# Side-chain substitutions in a minibinder for DNA protection during starvation protein

The target is DNA protection during starvation protein.

Target sequence: MDCKKLNEYLSNLAVLNAKLHNLHWNVKGIHFMEIHQFTETLYNDFFEKYDEVAELLKMRGEKPLVKLSDYVQNASIKELDENDFSSDEVIKIIQEDLNTMKNLATDIRNTADKADDFEVVSMFEGHISGYSKNLWFIKSMLA

Starting minibinder sequence: GARALASLLLRDVEKARAFFRSAFRLLYQRKERAKKAGGRRNRRLARAIKQLIWTLGAAHYAYLKGDTPSFRFNLISVLEDPVYQALVRQ

Backbone model:
């Protein structure tokens, strides 16, 4: 099990939870309610994944990162400064981040598959499926 | 039964690989389905499936480590769980 990658993924989930709340509060425009609800759905999903991945590490006798400063330091997802965001800006930011998460989840899944770690394979196939579905929604929203 | 399947998996590595691959896939897929369906009943179901995943993970880890008593205890616990039995029948 690649604990460094799992802790990067965990850190990304923690950063995304805060980042999606920023976007949730600060989106402006006629599509506010739509984006407000979409970001809420996403940060609730990421919060569940955050607990799930941390518990996986604990069950394997490993140490999940637990400090906010460590999450920021180890995440590949970038935080946002305070701003007002248009709906288009929010959706494009989420698209980029979901692609980052899908790529990292795919790498974790493929490494686990080579090791016959089917618990991790199944967990991350579920994550990848969700990212693919949300990326399809985003592509449709930007069309 | 459950004891017979546990003994089979200990003696046939390819059947064990196939069992764990399909069982984890089933449990995660059904947990996600329950979460999306929503409601109190489905949230309870999703929590029950989460517990099954934990116990199955313990069985699989014990299997990989050669800890036969822990493997048998945890696997039988999953196989005899009514929620697991209902999920497999569908």
């Amino acid at each position: 099990m690649d604990c460094k990658k799992l802790n990067e993924y965990l850190s990304n989930l923690a950063v995304l939870n805060a980042k999606l709340h920023n976007l949730h509060w600060n989106v402006k425009g006629i599509h506010f309610m739509e984006i407000h609800q979409f970001t809420e759905t996403l940060y609730n999903d990421f919060f569940e994944k955050y607990d799930e991945v941390a518990e996986l590490l604990k069950m394997r006798g490993e140490k999940p990162l637990v400090k906010l400063s460590d999450y920021v330091q180890n995440a590949s997802i970038k935080e946002l400064d305070e701003n007002d965001f248009s709906s288009d800006e929010v959706i494009k930011i989420i698209q980029e981040d979901l692609n980052t998460m899908k790529n990292l989840a795919t790498d974790i899944r493929n490494t686990a598959d080579k090791a016959d770690d089917f618990e991790v394979v199944s967990m991350f196939e579920g994550h990848i499926s969700g990212y693919s579905k949300n990326l399809w929604f985003i592509k449709s929203m930007l069309a | 039964g459950a004891r017979a399947l546990a003994s089979l998996l200990l003696r046939d590595v390819e059947k064990a690989r196939a069992f764990f691959r399909s069982a984890f896939r089933l449990l995660y897929q059904r947990k996600e389905r329950a979460k999306k369906a929503g409601g109190r009943r489905n949230r309870r179901l999703a929590r029950a499936i989460k517990q099954l995943i934990w116990t199955l993970g313990a069985a699989h880890y014990a299997y990989l480590k050669g800890d036969t008593p822990s493997f048998r205890f945890n696997l039988i616990s999953v196989l005899e769980d009514p929620v697991y039995q209902a999920l497999v029948r569908q």

All structures and binding outcomes described here are predicted by a model, and none is an experimental measurement.

## Round 1: Y28F

Y28, on the binder's second helix, rests against target S122 and M123. Y28F removes its hydroxyl and keeps the ring.

The model finds this variant more likely to bind than the starting design, and it becomes the baseline. F28 keeps both contacts and adds target E119, while binder R21 no longer sits near the like charge of target R109. A less polar ring probably settles better beside the methionine.

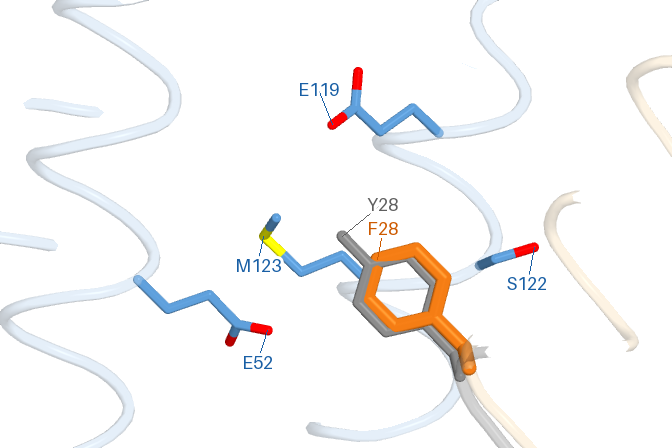
Y28F, with the old side chain in gray, the new one in orange, and target E52, E119, S122 and M123 in blue. Only one of the repeated predictions is pictured each time, with dashes for its possible hydrogen bonds; some don't hold up in repeat predictions, and the text doesn't count them.

## Round 2: R21K

Binder R21, also on helix 2, forms a salt bridge with target D113 and leans on target F118. R21K exchanges one long cation for another.

The predicted likelihood of binding is about the same, so the baseline keeps R21. Lysine still touches F118 but gives up the salt bridge, which suggests that this particular pairing is dispensable.

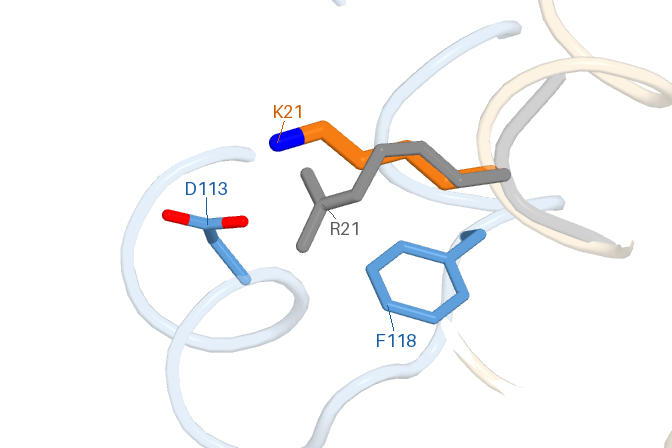
R21K beside target D113 and F118.

## Round 3: R21P

R21P puts proline in place of the same arginine, the partner of target D113 and F118.

By the model, the variant is far less likely to bind. P21 retains only the F118 contact, and three other interactions disappear: binder R17 resting on target D116, binder R25 bonding to the backbone of target S122, and binder F28 touching target E119. Binder H60 gains contact with F118, including a backbone hydrogen bond. Proline probably disturbs helix 2, which would explain the scattered losses.

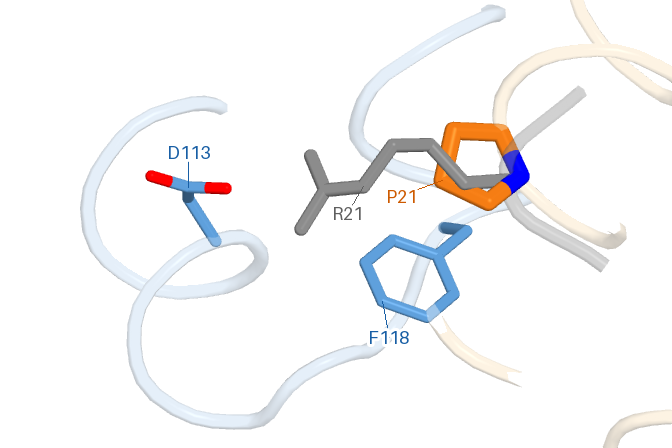
R21P with target D113 and F118.

## Round 4: G57N

G57, on binder helix 3, only grazes target E119. G57N adds a polar side chain where there was none.

Binding becomes less likely in the model, and glycine stays. N57 lies against E119 and binder H60 meets target F118, but binder K50 loses a salt bridge to target D51, and binder R21 approaches the positive target R109. The extra bulk may nudge the helices out of their preferred position.

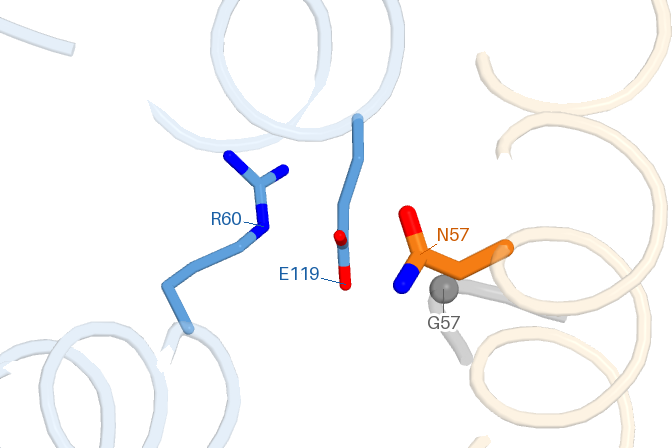
G57N near target R60 and E119.

## Round 5: F28W

Binder F28 covers target E119, S122 and M123. F28W enlarges its ring system.

This design is predicted to be much less likely to bind than the baseline. W28 keeps S122 and M123 but trades E119 for target E52, and binder E32 comes close to that same acidic residue. The indole may be too large to sit as phenylalanine does, with charge repulsion adding to the cost.

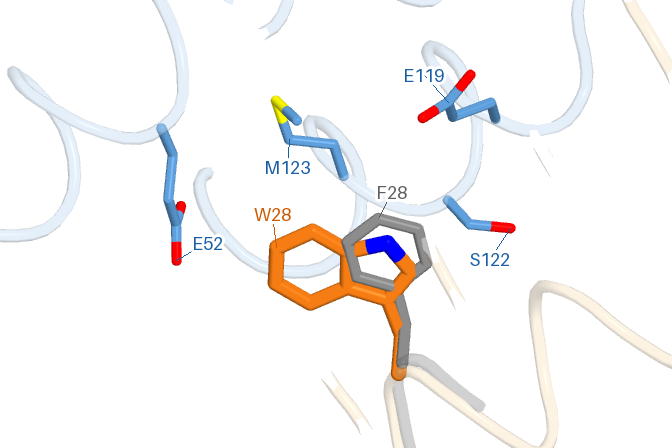
F28W among target E52, E119, S122 and M123.

## Round 6: Y61L

On binder helix 3, Y61 lies against target R60. Y61L replaces the aromatic side chain with a smaller aliphatic one.

The model rates the variant more likely to bind, so Y61L joins Y28F in the baseline. L61 touches the same arginine, and the contacts alone do not explain the gain. Leucine may fit more easily along the hydrocarbon portion of R60.

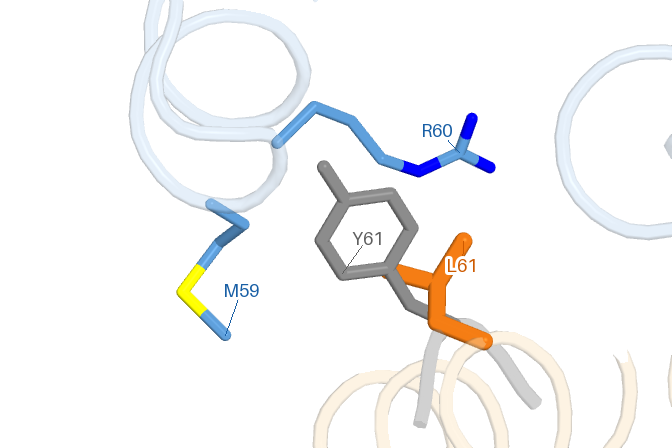
Y61L beside target M59 and R60.

## Round 7: R21V

In this baseline, binder R21 pairs with target D113, touches target F118 and is again near target R109. R21V introduces a short, branched, neutral side chain.

The predicted chance of binding falls sharply. V21 keeps only F118, which binder H60 now also touches. Since lysine loses the salt bridge without penalty, the likelier causes are lost reach, lost positive charge and valine's weak preference for helices.

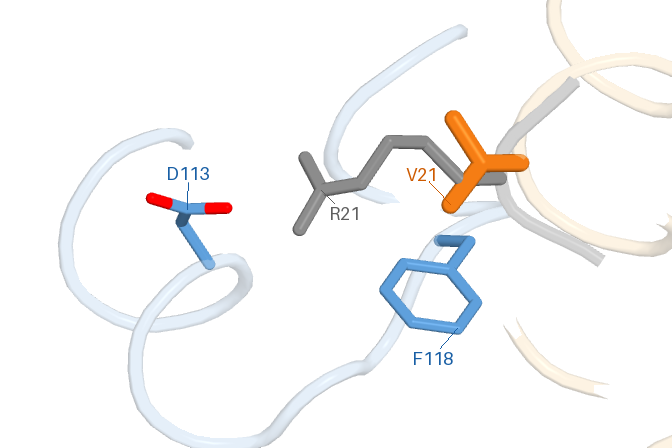
R21V next to target D113 and F118.

## Round 8: L61R

Binder L61 rests on target R60, and L61R places a positive charge there.

The model sees binding as about equally likely, and leucine is retained. R61 still lies against R60, now with like charges close together, and forms a salt bridge to target E119. Binder R21 leaves target D113 for a hydrogen bond to target S122 and a salt bridge to target E125. These gains and costs plausibly cancel.

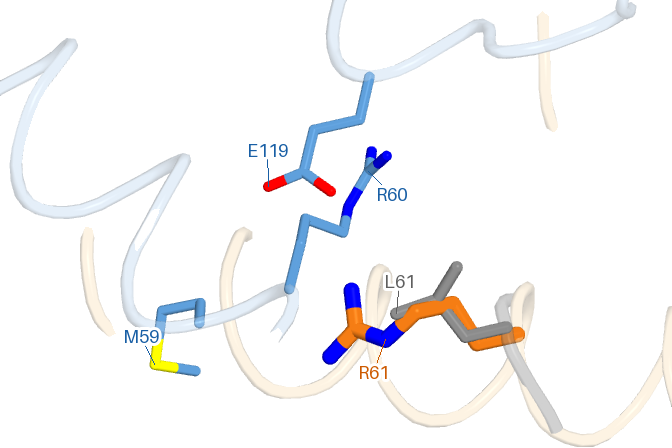
L61R with target M59, R60 and E119.

## Round 9: I53V

I53, on binder helix 3, contacts target E119. I53V shortens it by one carbon.

The variant is predicted to be about as likely to bind, leaving the baseline unchanged. V53 still reaches E119, so the extra carbon appears to contribute little.

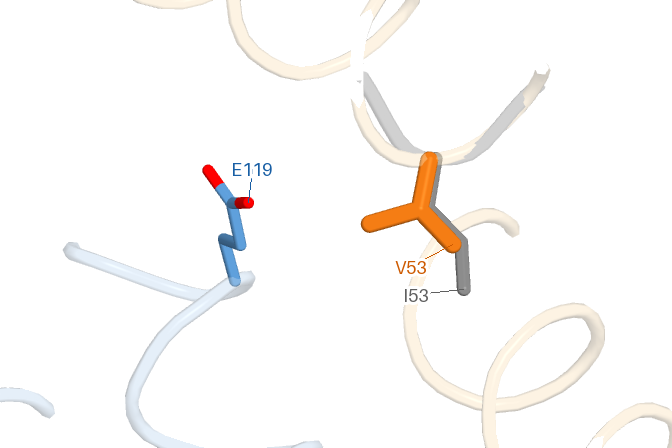
I53V beside target E119.

## Round 10: F24K

F24, on binder helix 2, sits against target F118 and E119. F24K swaps its ring for a flexible, charged chain.

Binding is far less likely by the model, which cannot place this variant on the target with confidence. There are therefore no reliable new contacts to interpret. One possibility is that a charge is costly to bury at this spot beside F118.

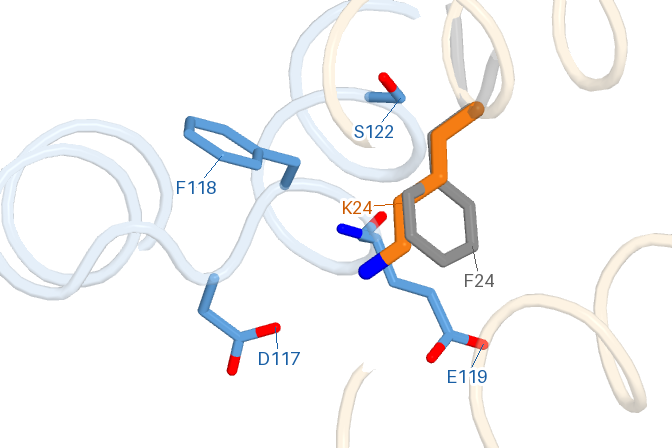
F24K laid onto the earlier design's pose, with target D117, F118, E119 and S122.

## Round 11: R21W

R21W puts a large aromatic group in place of the binder arginine that contacts target D113 and F118.

The model judges this variant less likely to bind. W21 stays against F118, while both the salt bridge and the like-charge approach to target R109 vanish. Its broad surface may partly compensate for the missing long cation, which would fit a milder penalty than valine or proline incurs.

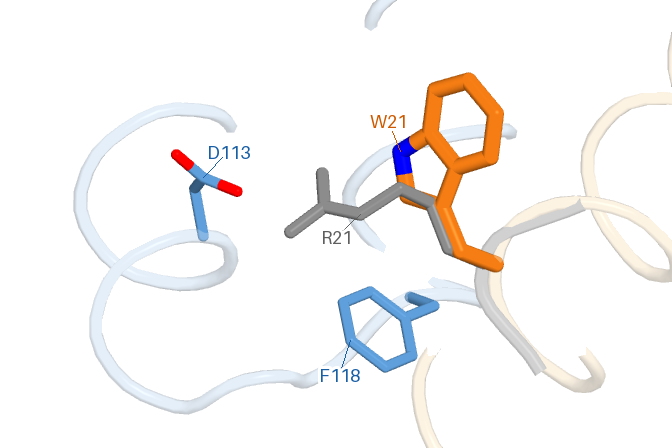
R21W alongside target D113 and F118.

## Round 12: F24Y

F24Y adds a hydroxyl to the binder ring that lies on target F118 and E119.

The result is a design much less likely to bind, according to the model. Y24 keeps both partners, but binder F20 loses target F118 and binder I53 loses target E119. Making room for the hydroxyl may loosen the surrounding fit, so even a conservative substitution deserves a look at its neighbors.

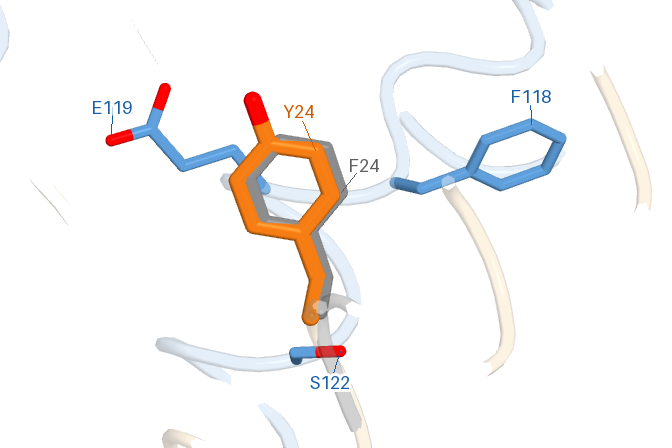
F24Y with target F118, E119 and S122.

## Round 13: P69E

P69, on binder helix 4, has no lasting contact with the target. P69E makes the position acidic.

Predicted binding is essentially no more or less likely, and proline stays. E69 finds no consistent partner either, as expected for a position away from the interface.

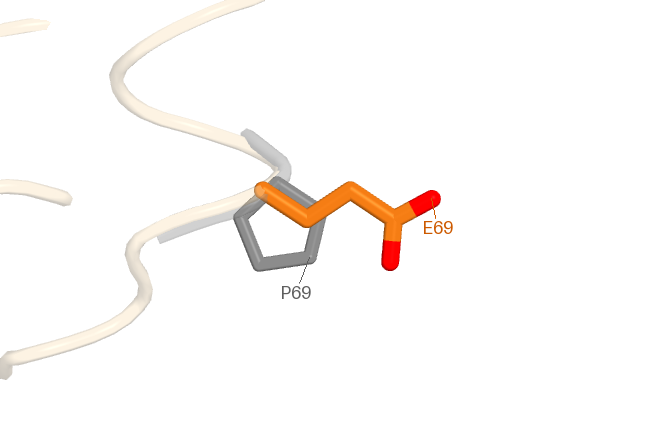
P69E, with no target residue close enough to be drawn.

## Round 14: K31R

K31, on binder helix 2, forms a salt bridge with target E52. K31R keeps the charge on a larger group.

The modelled likelihood of binding hardly moves, so lysine remains. R31 only brushes E52, and binder I53 loses contact with target E119. Neither interaction seems decisive here.

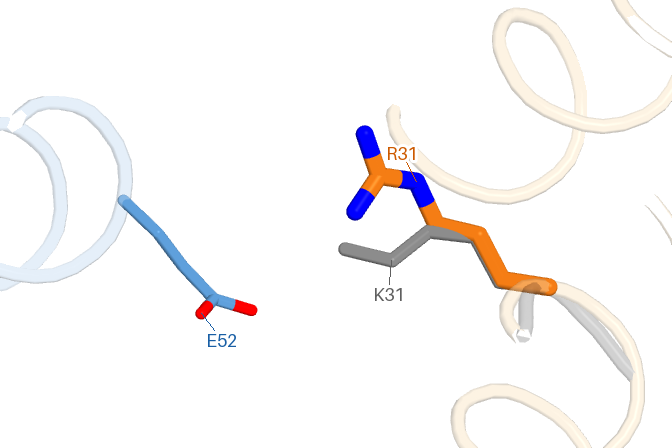
K31R near target E52.

## Round 15: F28I

F28I replaces the binder ring over target E119, S122 and M123 with a branched aliphatic side chain.

The model considers the variant far less likely to bind. I28 holds S122 and M123 but loses E119, and binder E32 approaches the like charge of target E52. Tryptophan shares both changes, suggesting that this site needs the shape of a phenyl ring as well as hydrophobicity.

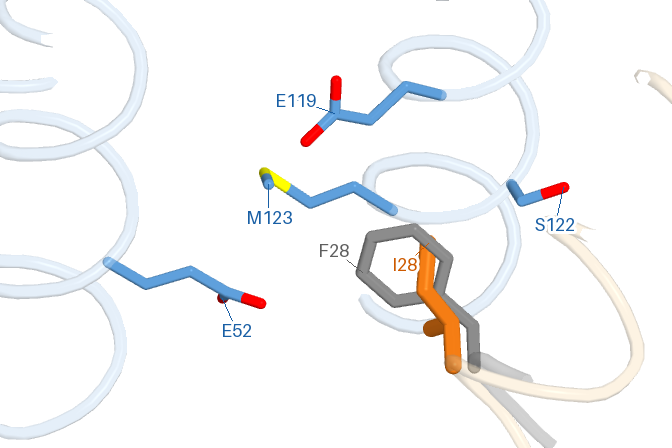
F28I among target E52, E119, S122 and M123.

## Round 16: F24V

Binder F24 contacts target F118 and E119. F24V keeps the position nonpolar while shrinking it.

The predicted likelihood of binding drops steeply. V24 makes only glancing contact with target F118, E119 and S122. Binder R25 loses its hydrogen bond to the S122 backbone, although binder H60 gains contact with F118. Valine may leave this part of the interface poorly seated.

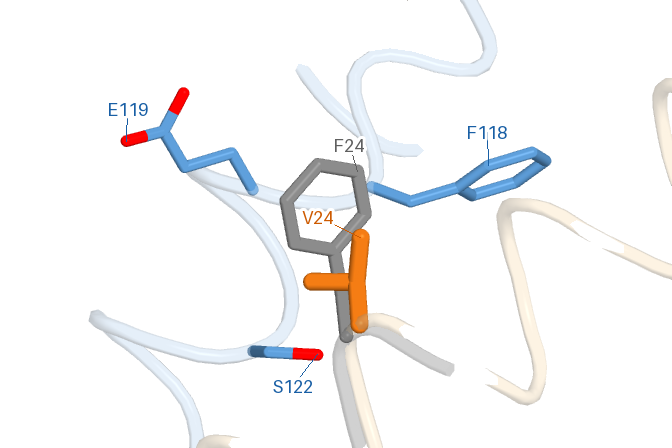
F24V beside target F118, E119 and S122.

## Round 17: H60N

H60, on binder helix 3, just skims target D116 and F118. H60N replaces its ring with a compact amide.

By the model this design is more likely to bind, and H60N enters the baseline. N60 forms hydrogen bonds to the backbone of both target residues. Binder R25 also gains a salt bridge to target E125, and binder L64 settles against D116. The amide probably suits the backbone groups available where the target's loop meets a helix.

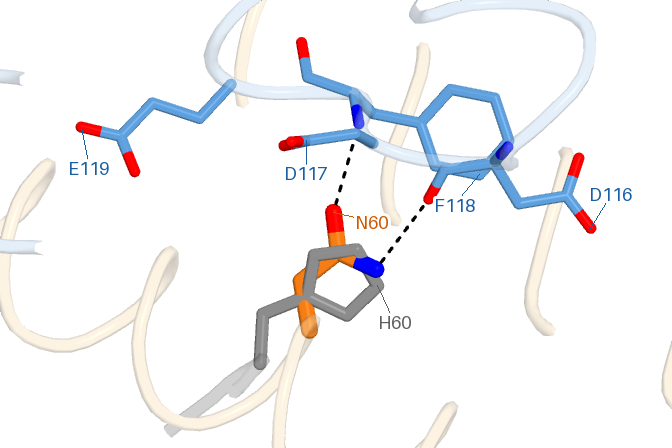
H60N with target D116, D117, F118 and E119.

## Round 18: W54F

W54, on binder helix 3, lies against target M59. W54F reduces the size of the aromatic group.

The two designs are about equally likely to bind in the model, and tryptophan is kept. F54 preserves the contact, so a single ring seems enough for this methionine.

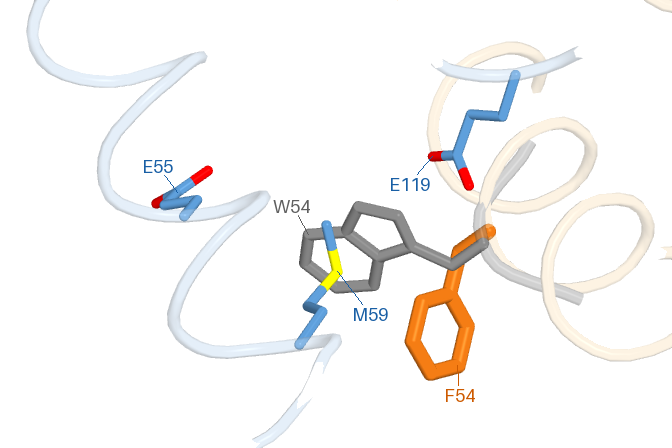
W54F near target E55, M59 and E119.

## Round 19: F24T

F24T puts a small polar residue in place of the binder ring touching target F118 and E119.

The model finds the variant about as likely to bind as the baseline, which keeps F24. T24 contacts F118 but no longer E119. The contacts do not explain why threonine is tolerated when the similarly sized valine is not. N60, absent from the earlier tests at this position, may steady the region, but no variant isolates that effect.

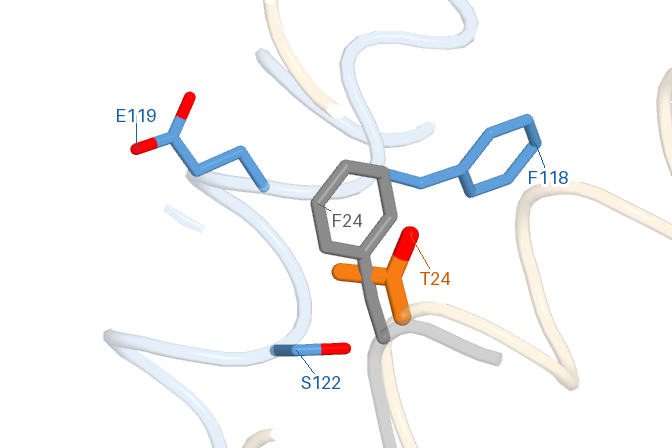
F24T beside target F118, E119 and S122.

## The resulting design

The best design overall is Y28F+Y61L+H60N, which the model rates far more likely to bind than the start, with a confidently predicted interface.

Final sequence: GARALASLLLRDVEKARAFFRSAFRLLFQRKERAKKAGGRRNRRLARAIKQLIWTLGAANLAYLKGDTPSFRFNLISVLEDPVYQALVRQ

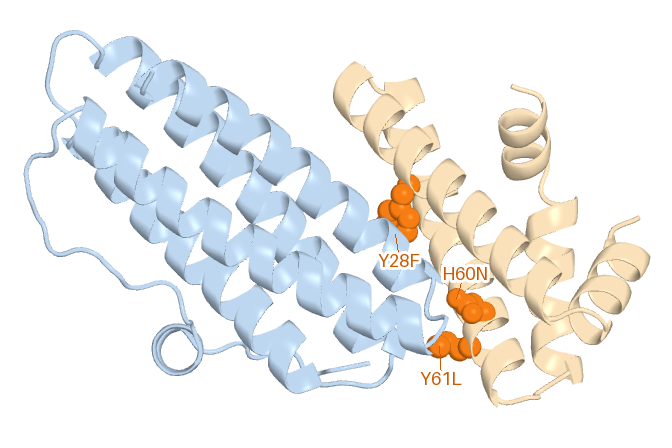
The whole final complex, with the target in pale blue, the binder in pale orange and the side chains of Y28F+Y61L+H60N as orange spheres.

## What this target wants from a binder

The predictions favor a binder whose helices 2 and 3 cover target F118, E119, S122 and M123 and extend to target M59 and R60. Binder position 28 does best with phenylalanine. Phenylalanine is also the dependable choice at position 24, although threonine is tolerated alongside N60. Position 21 favors a long, flexible cation, either arginine or lysine, and joins binder R17 and F20 around target F118.

On binder helix 3, the model prefers asparagine at 60 to bond with the target backbone, glycine over asparagine at 57, and leucine over tyrosine at 61, where arginine does about as well as leucine. Position 53 accepts isoleucine or valine, and 54 accepts tryptophan or phenylalanine. Positive charges complement the target's acidic surface: binder R17, R25, K31, K35 and K50 pair with target D116, E125, E52, E48 and E55, respectively, though most of these pairs are not tested individually.

The predictions argue against proline, valine or tryptophan at binder position 21, against lysine, tyrosine or valine at 24, and against tryptophan or isoleucine at 28. Several of these keep a local contact while costing contacts elsewhere, so each substitution is best judged across the whole interface.